Designing an antibody Fv against the BAH domain of ASI1-immunoprecipitated protein 3

The target is the BAH domain of Arabidopsis thaliana ASI1-immunoprecipitated protein 3: NTYDLEVPVLLVPEDKSQKPYVAIIKDITQTKDGSMMILGQWFYRPEEAEKRGGGNWQSSDTRELFYSFHRDEVPAESVMHRCVVYFVPAHKQLPKRKNNPGFIVRKVYDTVEKKLWKLT

The starting Fv, with VH and VL each numbered sequentially, is: VH: EVQLVQSGAEVKKPGESLKISCKGSGYNIPVSQIGWVRQMPGKGLEWMGIILIKNSNTRYSPSFQGQVTISADKSITTAYLQWSSLKASDTAMYYCARKRYKYEKDGRFLWGQGTLVTVSS VL: DIVMTQTPLSSPVTLGQPASISCRSSQSFDYINGNIYLSWLQQRPGQPPRLLIYEARLRASGVPDRFSGSGAGTDFTLKISRVEAEDVGVYYCMQYRLLLATFGGGTKVEIK

Every structure and binding outcome here is a computer prediction, not a measurement.

1. We begin with VH E104D, shortening a CDR-H3 glutamate that only grazes target H70. Predicted binding is essentially unchanged. The aspartate forms a salt bridge with target K114, but a few packing contacts disappear elsewhere, and we keep the starting design.

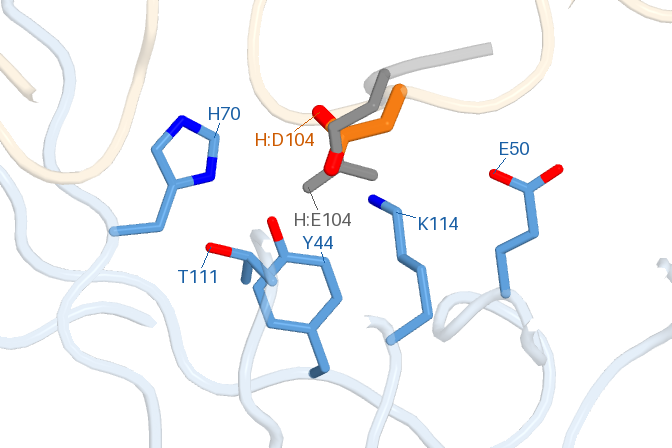
VH E104D near target H70 and K114, with the old side chain gray, the new one orange and target residues blue. In every panel, a dashed line is a polar contact in that particular model; a bond that most other predictions lack is treated as absent in the text.

2. Next is VH K102R. This CDR-H3 lysine lies against target Y21, W42 and Y44, pairs with E48, and hydrogen-bonds to D72 and the F43 backbone. The result is a predicted loss. Arginine keeps most of these contacts but drops the F43 bond, and CDR-H1 loses backbone bonds to the target. Its broader tip may suit this aromatic pocket less well.

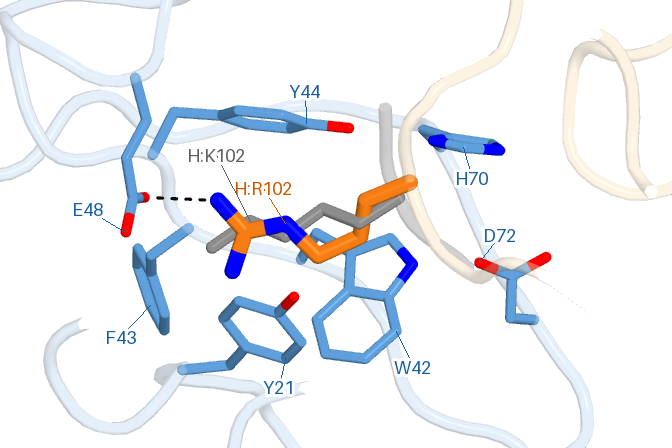
VH K102R among target Y21, W42, F43, Y44 and E48.

3. This design combines VH K102R and E104P with VL N33D, replacing the pocket lysine, the glutamate near target H70, and a CDR-L1 asparagine resting on target F69. Again the model predicts a loss. Proline meets target Y44, Y109, T111 and K114, and aspartate touches H70. The arginine regains its bond to target F43 but loses the one to D72. It is a plausible culprit, having hurt on its own.

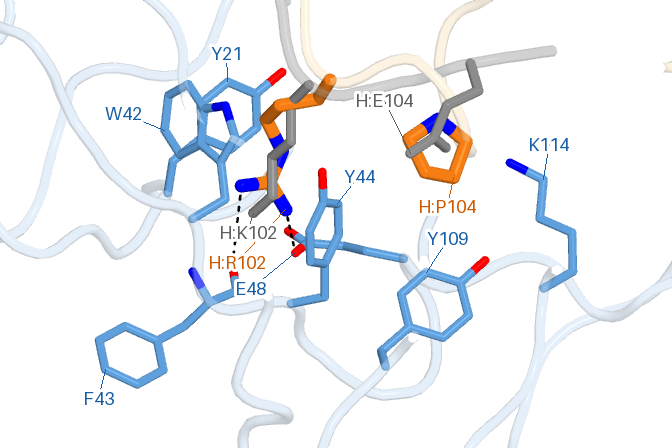
VH K102R and E104P with target W42, Y44, E48, Y109 and K114.

4. VL N33Y puts an aromatic ring in place of the asparagine against target F69. The prediction stays level with the start. Tyrosine leans on the same residue and finds no new partner, so the extra bulk seems to add little.

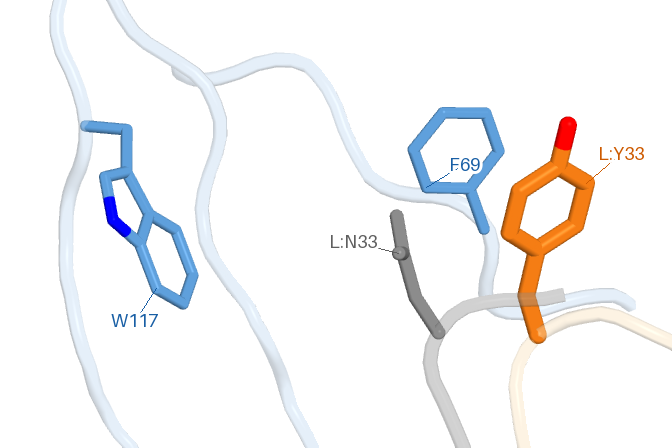
VL N33Y beside target F69 and W117.

5. Now we take VH N57Y, where a CDR-H2 asparagine hydrogen-bonds to target S35, with VL N33D and N35R. VL N33 contacts target F69, while VL N35 skims target H70, R71, T111 and V112. A slight predicted loss follows. Tyrosine trades the hydrogen bond for packing against target D33, and both VL residues engage target H70. The arginine also approaches target K114, where repulsion may contribute.

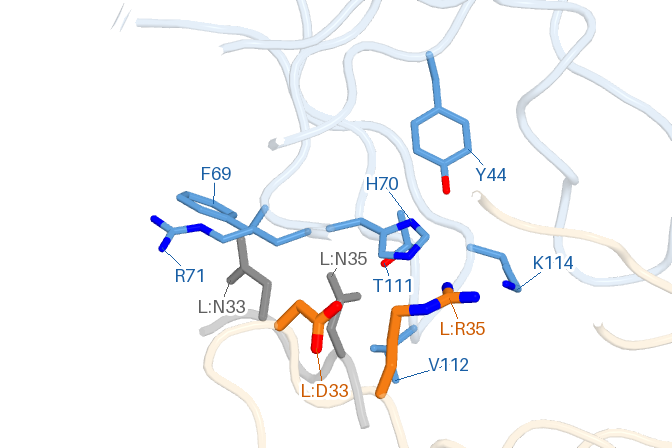
VL N35R and N33D near target F69, H70 and K114.

6. VH E104D returns alongside VL N35R and Y37R. The first two positions brush target H70, and the CDR-L1 tyrosine hydrogen-bonds to the target R71 backbone. This brings a predicted gain, and all three substitutions carry forward. VL R35 rests against target H70 and bonds to T111, while VL R37 keeps the backbone bond and adds a salt bridge to target D72. Since VH E104D was neutral alone, the arginines are likely contributors, though we cannot separate their effects.

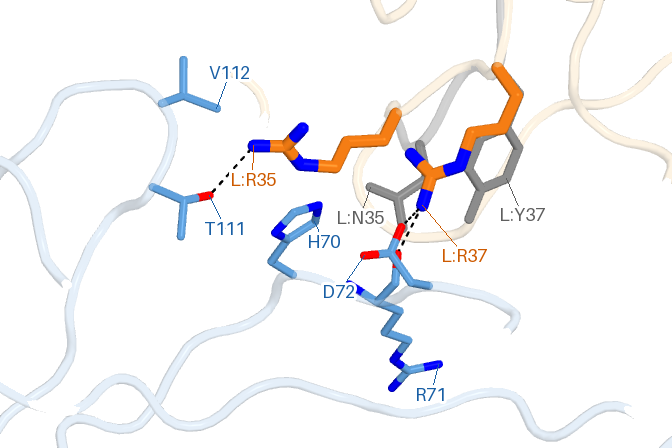
VL N35R and Y37R with target H70, R71, D72 and T111, the old binder overlaid on the new pose.

7. VH R59H replaces a CDR-H2 arginine that now forms a salt bridge with target D33. Predicted binding roughly matches the best design so far, so the arginine stays. Histidine packs against and hydrogen-bonds to target D33 and S35, apparently an even trade.

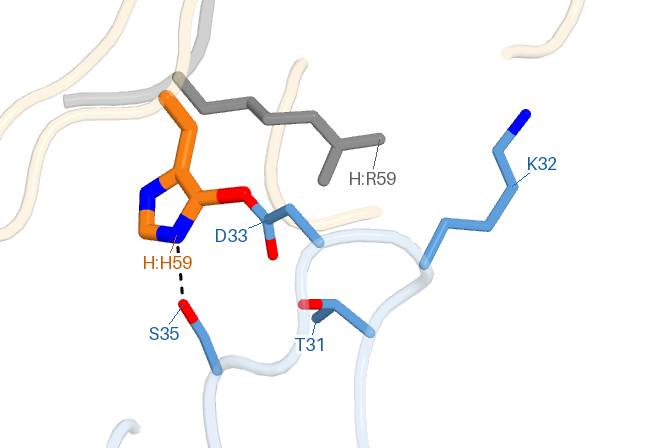
VH R59H near target D33 and S35.

8. VL Y31G removes a CDR-L1 side chain with no consistent target contact. We get a predicted loss. Glycine makes no lasting contact either, so local contacts don't explain it. Perhaps the loop becomes too flexible.

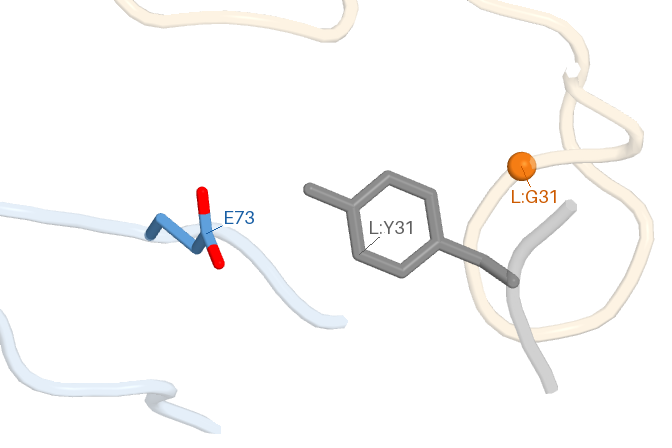
VL Y31G with target E73.

9. VH K105R changes a CDR-H3 lysine just within reach of target E50. The model sees neither gain nor loss, and we keep the lysine. Arginine finds no stable partner, suggesting a peripheral position.

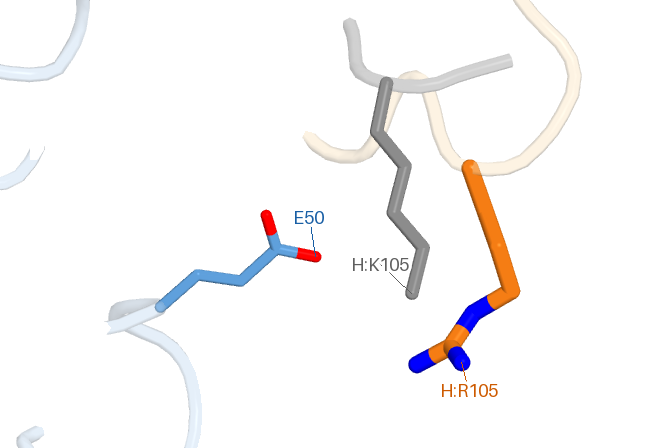
VH K105R with target E50.

10. VH Y103R replaces a CDR-H3 tyrosine that hydrogen-bonds to target Q18 and lies against Y21 and E48. The prediction hardly moves, so the tyrosine remains. Arginine pairs with target D15 instead, which may compensate for the ring's contacts.

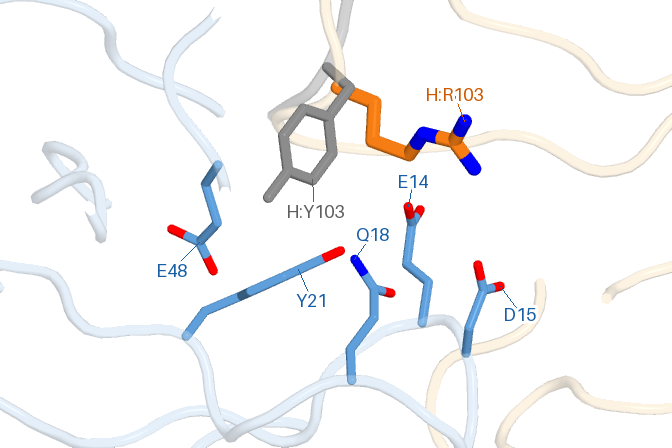
VH Y103R among target D15, Q18, Y21 and E48.

11. Here VH P30I, Q33F and N57G come together. In CDR-H1, the proline has no regular partner and the glutamine grazes target P75; the CDR-H2 asparagine now just reaches target E77. The predicted gain is slight, and this becomes the best design so far. Isoleucine settles against target E77 and S78, phenylalanine covers P75, and glycine makes no sustained contact. Added nonpolar packing is a reasonable explanation, but no substitution is tested alone.

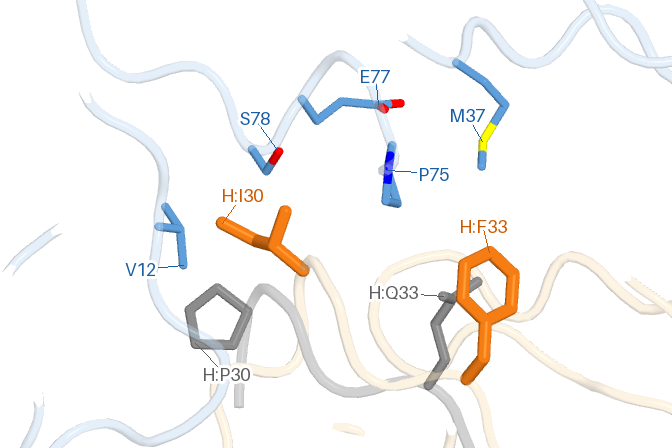
VH P30I and Q33F near target P75, E77 and S78.

12. VL N33D now appears by itself, at an asparagine that only lightly touches target F69. It yields a predicted gain and carries forward. Aspartate packs against target R71 and hydrogen-bonds to its backbone, and neighboring VL I32 also gains contact with R71. A negative charge plausibly suits this basic neighbor. In the earlier combinations the aspartate met target H70 instead, so its value may depend on its surroundings.

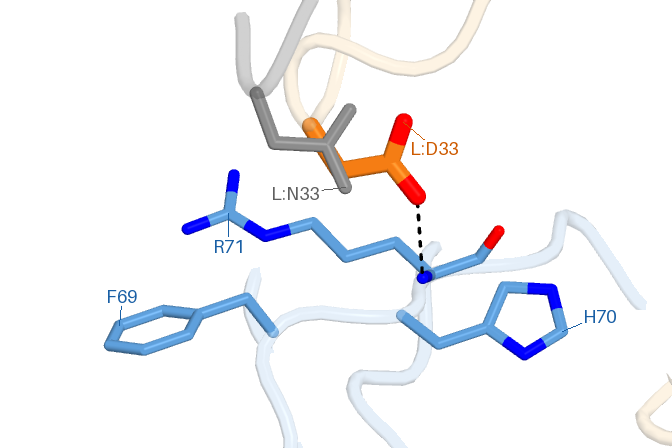
VL N33D beside target F69, H70 and R71.

13. VH Y103S shrinks the tyrosine that hydrogen-bonds to target Q18. The prediction is a probable loss. Serine only skims target Y44 and H70, and VH K102 and R108 lose their bonds to target D72. Because arginine was tolerated here, size may matter more than aromaticity.

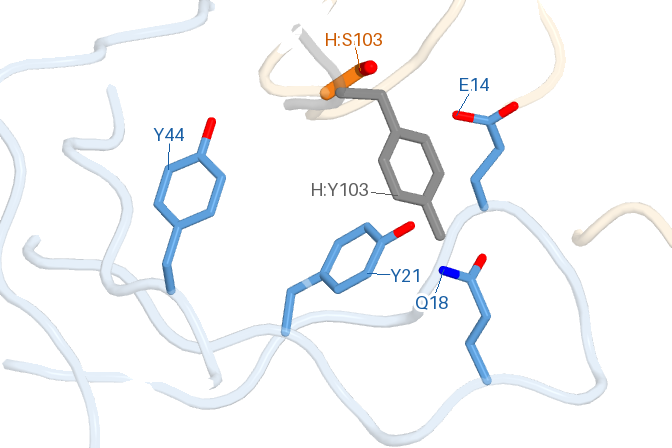
VH Y103S with target Q18, Y21 and Y44.

14. This design joins VH R108K with VL D33N and L58N. The CDR-H3 arginine pairs with target D72, the aspartate holds target R71, and the CDR-L2 leucine touches target V112. Predicted binding holds steady, and none of these substitutions is kept. Each new residue retains that partner, and lysine adds a hydrogen bond to target H70. Any cost of reverting the aspartate may be masked by the other changes.

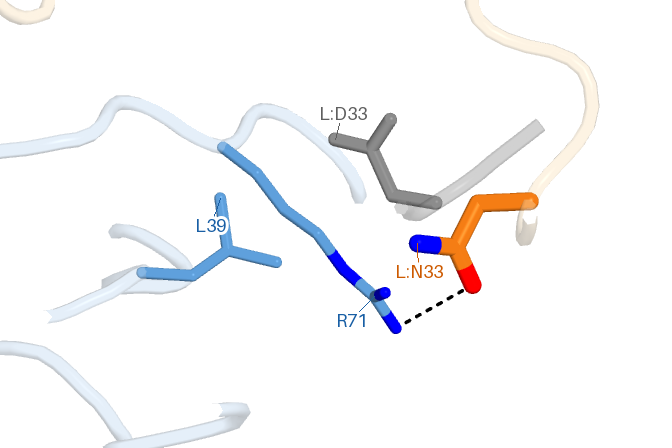
VL D33N with target L39 and R71, the old binder overlaid on the new pose.

15. VH Y101W enlarges a CDR-H3 residue that sits against target D72 and V74 and bonds through its backbone to target E14. The outcome is a predicted loss. Tryptophan keeps those contacts and adds target W42, E73 and P75, so more contact is not necessarily better. The cost may lie elsewhere, as VH R100 loses its salt bridge to target E14 and VH R59 nears the like-charged target K32.

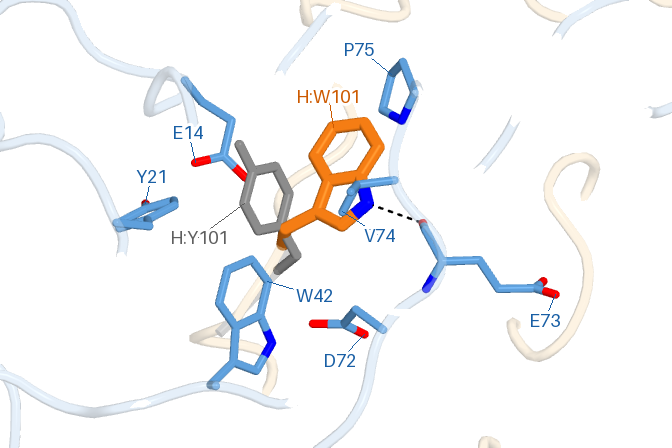
VH Y101W among target E14, W42, D72, V74 and P75.

16. VH Y101P puts proline in place of that same tyrosine, with its contacts to target E14, D72 and V74. Compared with the best design so far, it is a predicted loss. Proline gives up all three partners for target Y21 and W42. It has no backbone NH to donate and restricts the loop, which may explain the shift.

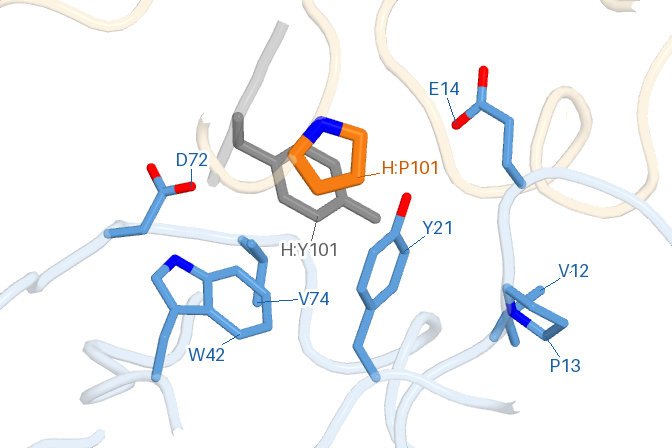
VH Y101P among target E14, Y21, W42, D72 and V74.

The best overall is design 12, a large predicted gain over the start, with moderate confidence in its modelled interface. It carries VH P30I, Q33F, N57G and E104D, and VL N33D, N35R and Y37R.

Its sequence is: VH: EVQLVQSGAEVKKPGESLKISCKGSGYNIIVSFIGWVRQMPGKGLEWMGIILIKNSGTRYSPSFQGQVTISADKSITTAYLQWSSLKASDTAMYYCARKRYKYDKDGRFLWGQGTLVTVSS VL: DIVMTQTPLSSPVTLGQPASISCRSSQSFDYIDGRIRLSWLQQRPGQPPRLLIYEARLRASGVPDRFSGSGAGTDFTLKISRVEAEDVGVYYCMQYRLLLATFGGGTKVEIK

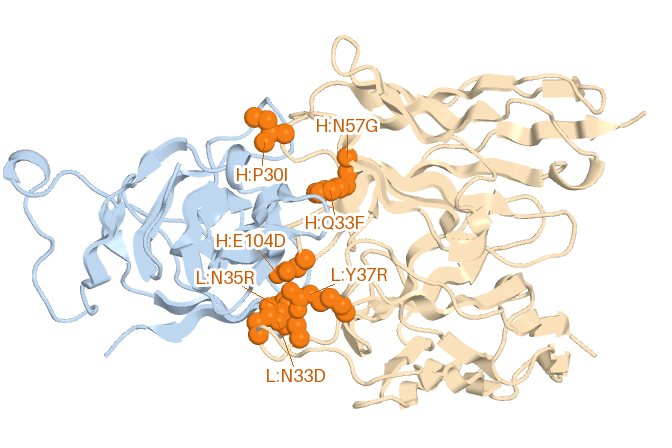
The final complex, with the target pale blue, the binder pale orange and side chains that differ from the start as orange spheres.

So what does this target want? At the center, the predictions favor keeping CDR-H3's fit: lysine at VH 102 among target Y21, W42, Y44 and E48, tyrosine at VH 101 against target D72 and V74, and probably a large side chain at VH 103. Basic residues at VH 98, 100 and 108 meet the acidic target E14 and D72, while VH G26 and N28 bond to the target backbone at P13, E14 and K16.

Around that center, they favor a polar CDR-L1 along target H70 to D72, with aspartate at VL 33 and, as tested together, arginines at VL 35 and 37. More tentatively, they favor hydrophobic residues at VH 30 and 33 over target P75, E77 and S78. They argue against arginine at VH 102, tryptophan or proline at VH 101, glycine at VL 31, and probably serine at VH 103.